# Antibody variants against a Haloferacales metal-binding protein

The starting design was an antibody Fv set against the helices and an adjoining loop of a metal-binding protein from Haloferacales. All structures and binding effects described here were computed, not measured. Residues are numbered sequentially along each chain, not by an antibody scheme.

Target: MKKTELVHLHALLVLLSERVVDQGIVDRSYFEPYAELDVTPVSFRARRDRHEEAVLLLAALLAAAVSDEYEPPPDVETIRTESDSTPSSHSSAPSS

Starting design: VH: QVQLQQSGPRLVRPSQTLSLTCAISGDSISSSFQEWSWIRQSPSRGLEWLGRTIKFLFWSNEYAVSVKSRITVNPDTSRNQFTLQLNSVTPEDTALYYCARVKLISGGLPDFYWGQGTLVTVSS VL: QSALTQPASVSGSPGQSITISCTGTSSNIGNDQGVTWYQQHPDKAPKVLLYYTSYRASGVSSRFSGSKSGNTASLTISGLQAEDQADYHCSSLTDSLGDVFGGGTKLTVL

This is the structural model for those sequences.
Amino acid sequence: MKKTELVHLHALLVLLSERVVDQGIVDRSYFEPYAELDVTPVSFRARRDRHEEAVLLLAALLAAAVSDEYEPPPDVETIRTESDSTPSSHSSAPSS
Amino acid sequence: QVQLQQSGPRLVRPSQTLSLTCAISGDSISSSFQEWSWIRQSPSRGLEWLGRTIKFLFWSNEYAVSVKSRITVNPDTSRNQFTLQLNSVTPEDTALYYCARVKLISGGLPDFYWGQGTLVTVSS
Amino acid sequence: QSALTQPASVSGSPGQSITISCTGTSSNIGNDQGVTWYQQHPDKAPKVLLYYTSYRASGVSSRFSGSKSGNTASLTISGLQAEDQADYHCSSLTDSLGDVFGGGTKLTVL
């Protein structure tokens, strides 16, 4: 993928992230891990791999935000058995 | 189309704070995909990037290591402008100061625009 | 002194090609962060010509091209024209998150 195409994808994911916050699916602070990378779509001096890291992180955060709304309350059941193939404990997802 | 109009004092005393303003017309400072920067130029040091501010969900700043302890860049959305504050100046801070914008336009391509420059002299 | 080394001056005749070098270290030019080239006419703000080493900024003629080998970046201007007479600066990000610049090169068109 050309660097300019990667930067364009990075920009699209930022727009989607803003939309997800505007719709109230997650709070703005949900994207603090992305902000800490300190690379944005306009970081023209940043290396290709920095933009790749940003794209992968935003994609993972967005996928978690829209697919895991049913984090059970603490009083229901705390542990889903990890589907046997994906112990992504980071399904503790949205704490809203 | 976009215009960056700089203003601020031309003479600052040593140990004081240098404050410059960059007023934006033709676009909003809050629009997506824009980086707002300060750069200075002097005969002895050449071009020096000082810092930038950008908005993605939050305003975020990055500063050059050489000035990080003394610099602040502040966006002001109500006035459509951003400012540079540089504390504890010395004569070595004498330079021509520029504000600049990088914007992503169609196709993910950067578009660069610089203000006219403000010469600031630091002396007694 | 400047962190990146550029020749102080270069000259050429109209229609010729010239190359301006920018030499640094493995911590700047030699990393994969890319090189930015600026053109500055007298009493004007600098203008970005190239970014990411070889990508031309909007509106920049294809007569301008850039490359990098090891710790040295090069700006090449083909078909030299009188309006190319200007100062040329290079910059690179360092591994420690900051720009470093060359001292500039004055191009004279004879």
């Amino acid at each position: 993928m050309k660097k300019t195409e990667l930067v364009h994808l990075h920009a699209l994911l930022v727009l989607l992230s803003e939309r997800v916050v505007d719709q109230g699916i997650v709070d703005r602070s949900y994207f603090e891990p992305y902000a800490e990378l300190d690379v944005t779509p306009v970081s023209f001096r940043a290396r290709r791999d920095r933009h790749e890291e940003a794209v992968l992180l935003l994609a993972a955060l967005l996928a978690a935000a829209v697919s895991d709304e049913y984090e059970p309350p603490p009083d229901v059941e705390t542990i889903r058995t990890e589907s046997d193939s994906t112990p992504s404990s980071h399904s503790s997802a949205p704490s809203s | 189309q976009v215009q960056l109009q700089q203003s601020g004092p031309r003479l600052v005393r040593p140990s004081q704070t240098l404050s410059l303003t960059c007023a934006i017309s033709g676009d909003s400072i809050s629009s997506s995909f824009q980086e707002w920067s300060w750069i200075r130029q002097s005969p002895s040091r050449g071009l020096e990037w000082l810092g930038r501010t950008i908005k993605f969900l939050f305003w975020s700043n990055e500063y050059a290591v050489s000035v990080k302890s003394r610099i602040t860049v502040n966006p002001d959305t109500s006035r459509n402008q951003f400012t540079l504050q540089l504390n504890s100046v010395t004569p070595e801070d004498t330079a021509l100061y520029y504000c600049a914008r990088v914007k992503l336009i169609s196709g993910g391509l950067p578009d660069f625009y610089w203000g006219q420059g403000t010469l600031v002299t630091v002396s007694s | 002194q400047s962190a990146l080394t550029q020749p102080a001056s270069v000259s050429g005749s109209p229609g010729q090609s010239i190359t301006i070098s920018c030499t640094g270290t493995s911590s700047n030019i030699g990393n994969d962060q890319g090189v930015t080239w600026y053109q500055q006419h007298p009493d004007k703000a600098p203008k970005v010509l190239l970014y990411y080493t070889s990508y031309r900024a909007s509106g920049v003629s294809s007569r301008f091209s850039g490359s990098k080998s090891g710790n040295t970046a090069s700006l090449t201007i083909s078909g030299l024209q009188a309006e190319d007479q200007a100062d040329y600066h290079c910059s690179s990000l360092t591994d420690s998150l900051g720009d470093v610049f060359g001292g500039g090169t004055k191009l004279t068109v004879l």

Heavy-chain F33, F56, L57 and F58 covered a helical face that included target A11, V14, L15, R28 and F31. Heavy-chain V102, L104 and F112 met target P41, V42 and F44 in the loop. Salt bridges joined heavy-chain R52 to target D38 and light-chain D99 to target R45.

## 1. Heavy-chain I54Q

Heavy-chain I54Q, in CDR-H2, was expected to improve binding and gave the new working design. Isoleucine had rested on target T40, whereas glutamine only grazed T40 and V42. The pose shifted: heavy-chain R52 lost its salt bridge, heavy-chain L104 reached target F44, and light-chain G34 formed a backbone hydrogen bond with target R45. The benefit may have come from this repositioning.

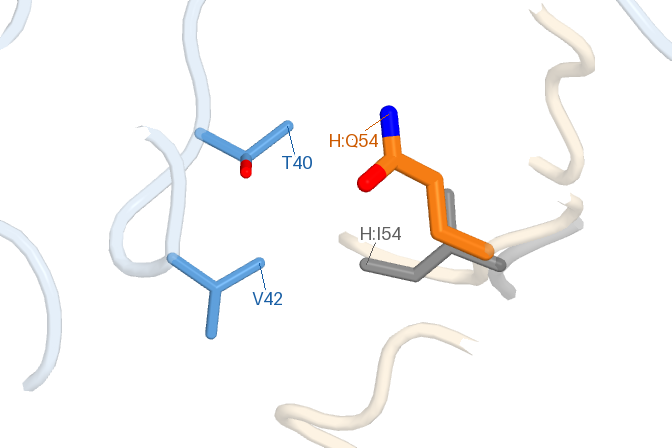
Heavy-chain I54Q near target T40 and V42, with the old binder laid onto the new pose, the old side chain gray, the new one orange and target residues blue. Dashes in these pictures mark polar contacts in a single prediction; only those that persist from model to model count as bonds in the text.

## 2. Heavy-chain N61F and light-chain D32Q

The best estimate was that heavy-chain N61F with light-chain D32Q weakened binding, and neither was kept. Heavy-chain position 61 had no stable contact in either form. In CDR-L1, glutamine settled against target R47, which aspartate had only brushed. Heavy-chain L104 and P110 both lost target F44, a possible cost that could not be assigned to either change.

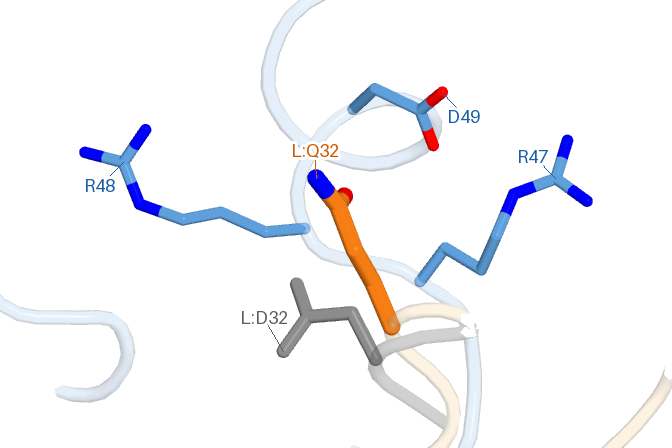
Light-chain D32Q beside target R47, R48 and D49.

## 3. Heavy-chain V102M

Heavy-chain V102M, in CDR-H3, would probably compromise binding and was dropped. Both side chains contacted target V42 and F44, but the pose moved. Heavy-chain R52 gained a hydrogen bond to target S43, while the two contacts acquired in design 1 disappeared. The longer methionine may have displaced its neighbours.

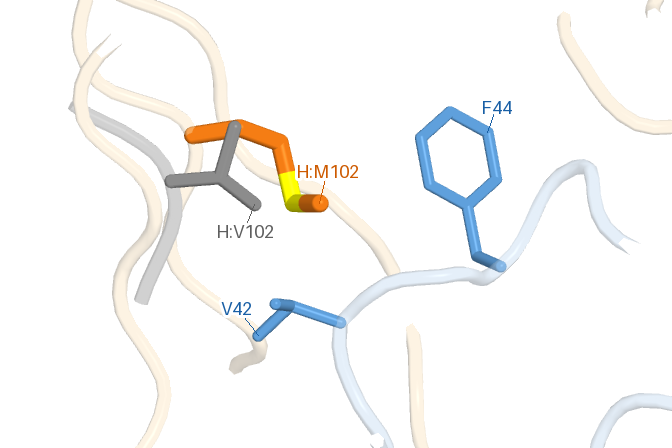
Heavy-chain V102M beside target V42 and F44.

## 4. Heavy-chain F56D

Heavy-chain F56D, in CDR-H2, was predicted to strengthen binding and was carried forward. The ring had lain against target V14, T40, P41 and V42, a region that aspartate only skimmed. Heavy-chain F33 gained target P41 and heavy-chain L109 gained target T4, while target F44 exchanged partners. Removing bulk may have let other loops settle.

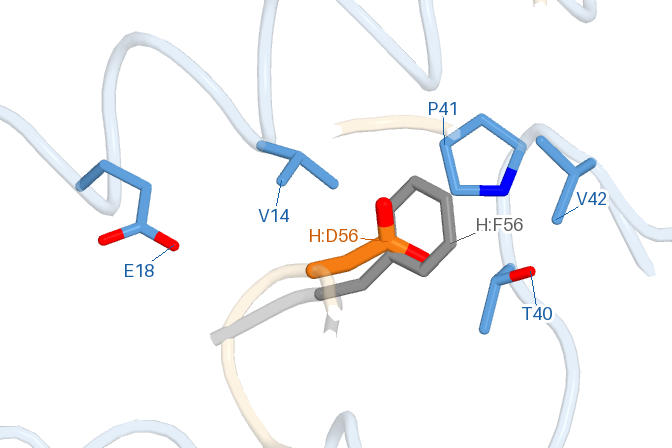
Heavy-chain F56D among target V14, E18, T40, P41 and V42.

## 5. Heavy-chain F33W and light-chain D99I

Heavy-chain F33W with light-chain D99I was estimated to weaken binding, so the working design stood. Tryptophan in CDR-H1 kept the same partners, target A11, V14, L15 and P41. Isoleucine in CDR-L3 still touched target R45 but could not replace aspartate's salt bridge. The lost charge pair, the larger ring or both could have been responsible.

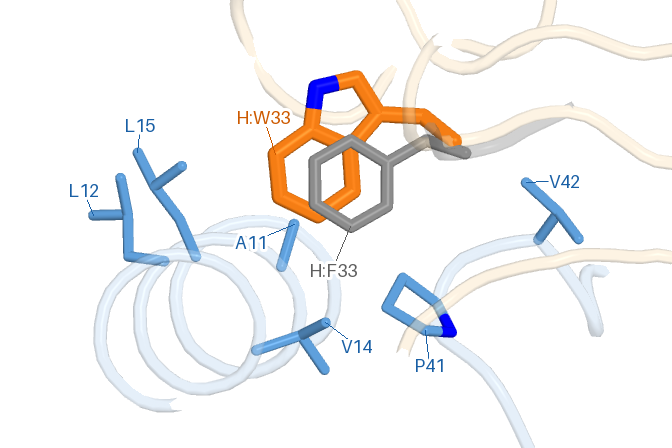
Heavy-chain F33W with target A11, L12, V14, L15, P41 and V42.

## 6. Light-chain Q33G

With light-chain Q33G, in CDR-L1, binding would probably improve, and the change was retained. Glutamine had leaned on target R47 and hydrogen-bonded to its backbone. Glycine instead bonded through its own backbone to target K3. Light-chain D32 gained target R48 and heavy-chain P110 regained target F44, although some light-chain contacts with target F44 and R45 were lost. Glycine's flexibility may have allowed a closer fit.

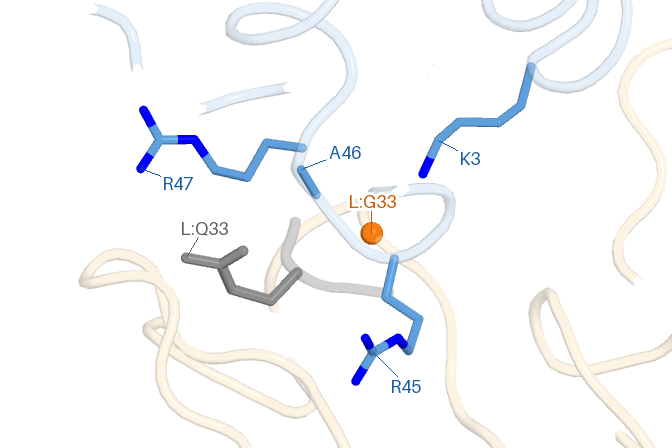
Light-chain Q33G near target K3, R45, A46 and R47.

## 7. Heavy-chain G108N

Heavy-chain G108N, in CDR-H3, was expected to leave binding about as it was and was not adopted. Where glycine had made little contact, asparagine met target H8 and hydrogen-bonded to the backbone of target T4. Heavy-chain L104 and L109 lost target V7 and T4, respectively, perhaps cancelling the gain.

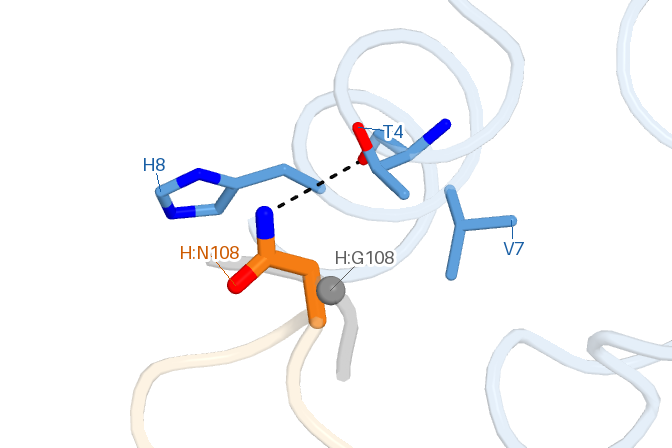
Heavy-chain G108N beside target T4, V7 and H8.

## 8. Heavy-chain F33L and Q34R

The best estimate was that heavy-chain F33L and Q34R, in CDR-H1, together strengthened binding, and both entered the working design. Leucine kept target A11, L15 and P41 but gave up V14, which heavy-chain D56 now contacted. Arginine, like glutamine before it, hardly reached target V42.

Target E18 gained a hydrogen bond from heavy-chain S32 and a salt bridge from heavy-chain K55. These may have outweighed the losses, which included a salt bridge between heavy-chain E35 and target R45. Neither change was tested alone.

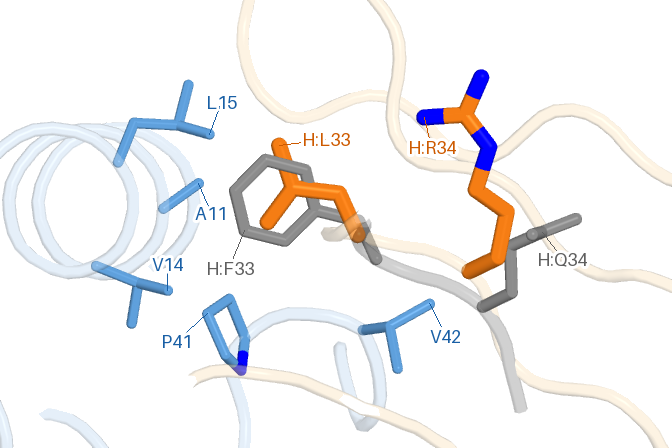
Heavy-chain F33L and Q34R with target A11, V14, L15, P41 and V42.

## 9. Heavy-chain L57I and S60D

Heavy-chain L57I and S60D, in CDR-H2, would probably impair binding and were discarded. Isoleucine preserved leucine's contacts, including those with target S17, E18, F31 and Y34. Serine had no lasting partner, but aspartate lay close to target D38. Repulsion between these acids was a plausible cause, though the paired changes left it unproven.

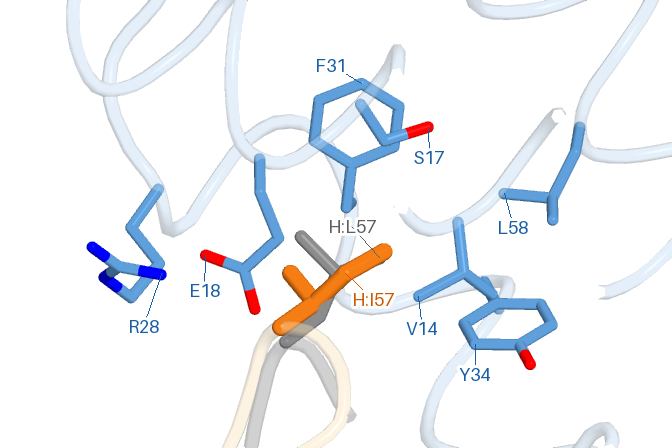
Heavy-chain L57I among target V14, S17, E18, R28, F31, Y34 and L58.

## 10. Heavy-chain G108N

Repeated on the updated working design, heavy-chain G108N was again predicted to have little effect on binding and was left out. Asparagine turned glycine's glancing contact with target H8 into a closer one, and the backbone of heavy-chain S106 bonded to the same histidine. Heavy-chain V102 lost target F44, suggesting another even trade.

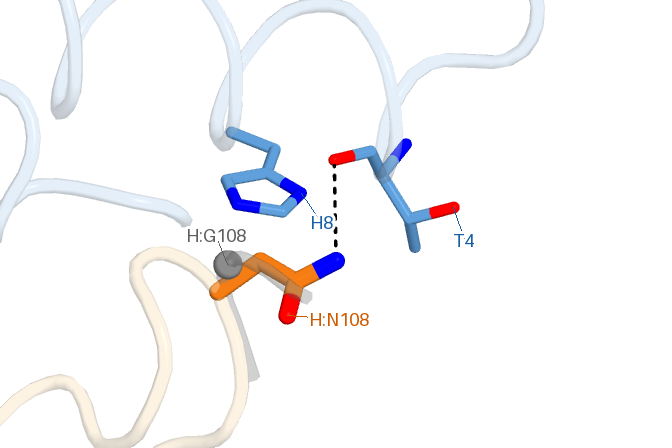
Heavy-chain G108N beside target T4 and H8.

## 11. Heavy-chain K55W

Heavy-chain K55W, in CDR-H2, was estimated to leave binding roughly unchanged and was not kept. Lysine had paired with target E18 while lying near the like-charged target R28. Tryptophan hydrogen-bonded to E18 and rested on R28, so added packing and reduced repulsion may have balanced the lost salt bridge.

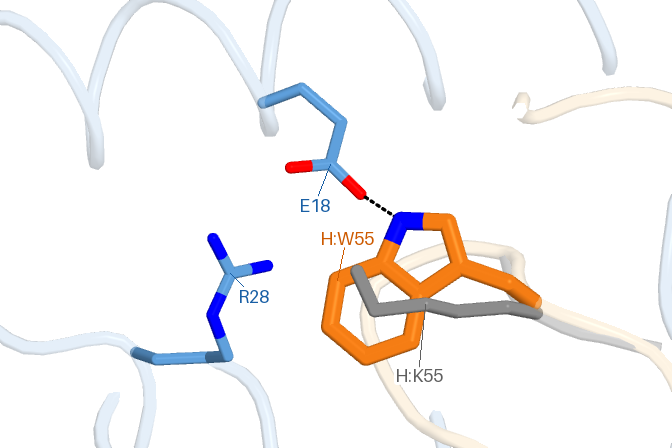
Heavy-chain K55W beside target E18 and R28.

## 12. Light-chain L97Q

With light-chain L97Q, in CDR-L3, binding would probably be much the same, and the working design stood. Leucine had only skirted target D38, A46 and R50. Glutamine added a hydrogen bond to R50, but such bonds compete with water and may yield little.

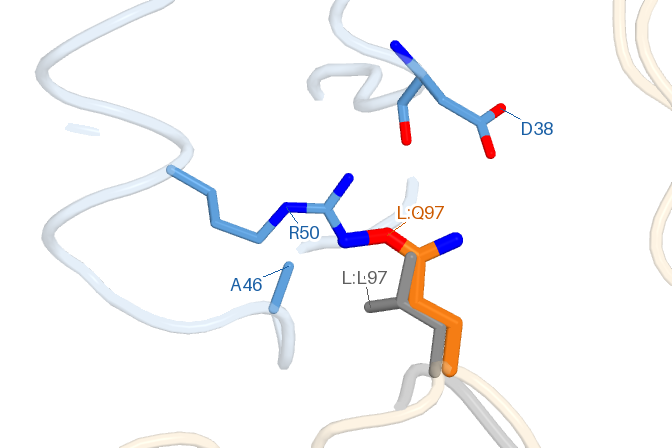
Light-chain L97Q near target D38, A46 and R50.

## 13. Heavy-chain E35P

Heavy-chain E35P, in CDR-H1, was expected to weaken binding greatly and was rejected. Both residues contacted target V42, so the local contact did not explain the result. Elsewhere, heavy-chain K55 lost its salt bridge to target E18 and heavy-chain F112 lost target F44. Proline restricts the backbone and lacks an amide hydrogen, which may have disturbed the adjacent loops.

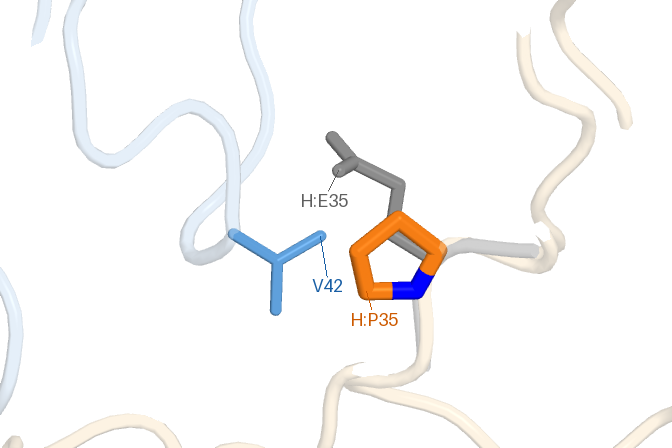
Heavy-chain E35P beside target V42, with the old binder laid onto the new pose.

## 14. Heavy-chain D56K

Heavy-chain D56K, in CDR-H2, was estimated to weaken binding sharply and was dropped. Aspartate had by now settled against target V14, T40 and P41, whereas lysine met Y34 and T40. Target E18 lost both its salt bridge with heavy-chain K55 and its hydrogen bond with the heavy-chain L57 backbone. Together with design 4, this suggested a preference for a short side chain, possibly an acidic one.

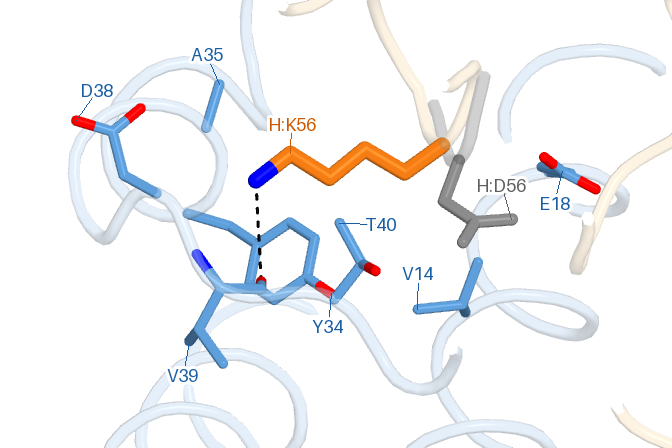
Heavy-chain D56K among target V14, E18, Y34, A35, D38, V39 and T40.

## 15. Light-chain G33N

Light-chain G33N, in CDR-L1, would probably reduce binding and was not retained. Glycine had only lightly touched target K3 and R45. Asparagine bonded to the backbone of target R47, as glutamine once had, while light-chain D32 lost hydrogen bonds to target K3 and R48. Both amides may have held the loop in a less favorable position.

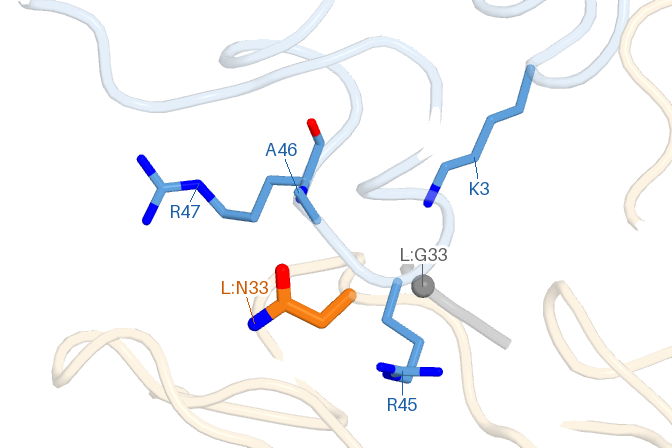
Light-chain G33N near target K3, R45, A46 and R47.

## The best design and the target's preferences

Design 8 was best overall, with a confidently modelled interface and far better predicted binding than the start. It carried heavy-chain F33L, Q34R, I54Q and F56D, and light-chain Q33G.

Final design: VH: QVQLQQSGPRLVRPSQTLSLTCAISGDSISSSLREWSWIRQSPSRGLEWLGRTQKDLFWSNEYAVSVKSRITVNPDTSRNQFTLQLNSVTPEDTALYYCARVKLISGGLPDFYWGQGTLVTVSS VL: QSALTQPASVSGSPGQSITISCTGTSSNIGNDGGVTWYQQHPDKAPKVLLYYTSYRASGVSSRFSGSKSGNTASLTISGLQAEDQADYHCSSLTDSLGDVFGGGTKLTVL

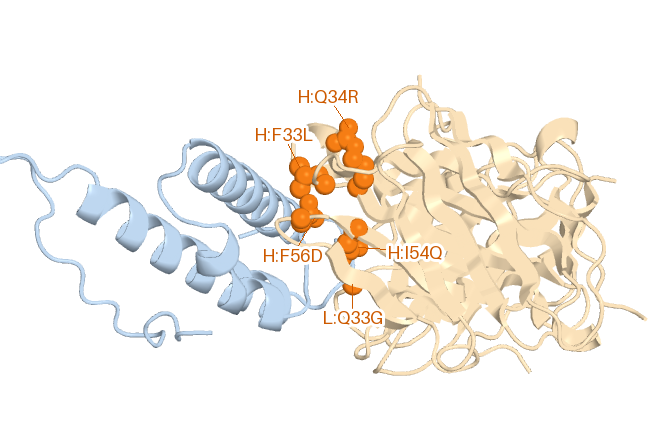
The final complex, with the target pale blue, the binder pale orange and side chains that differ from the start as orange spheres.

The predictions favored hydrophobic cover on two target patches. Heavy-chain V102, L104, P110 and F112, with light-chain Y52, surrounded target F44. On the helices, heavy-chain L33 covered target A11 and L15, while heavy-chain L57 and F58 met target F31. Complementary charges completed the interface: heavy-chain K55 with target E18, light-chain D32 with target K3, and light-chain D99 with target R45. Tryptophan served about as well at heavy-chain 55.

The models also preferred glutamine at heavy-chain 54 and compact residues at three sites: aspartate at heavy-chain 56, valine at heavy-chain 102 and glycine at light-chain 33. Extra polar contacts from heavy-chain 108 or light-chain 97 brought no clear predicted gain. The predictions argued most strongly against proline at heavy-chain 35 and lysine at heavy-chain 56. Less certainly, because the changes came in pairs, they disfavored adding an acid near target D38 or removing those at light-chain 32 and 99.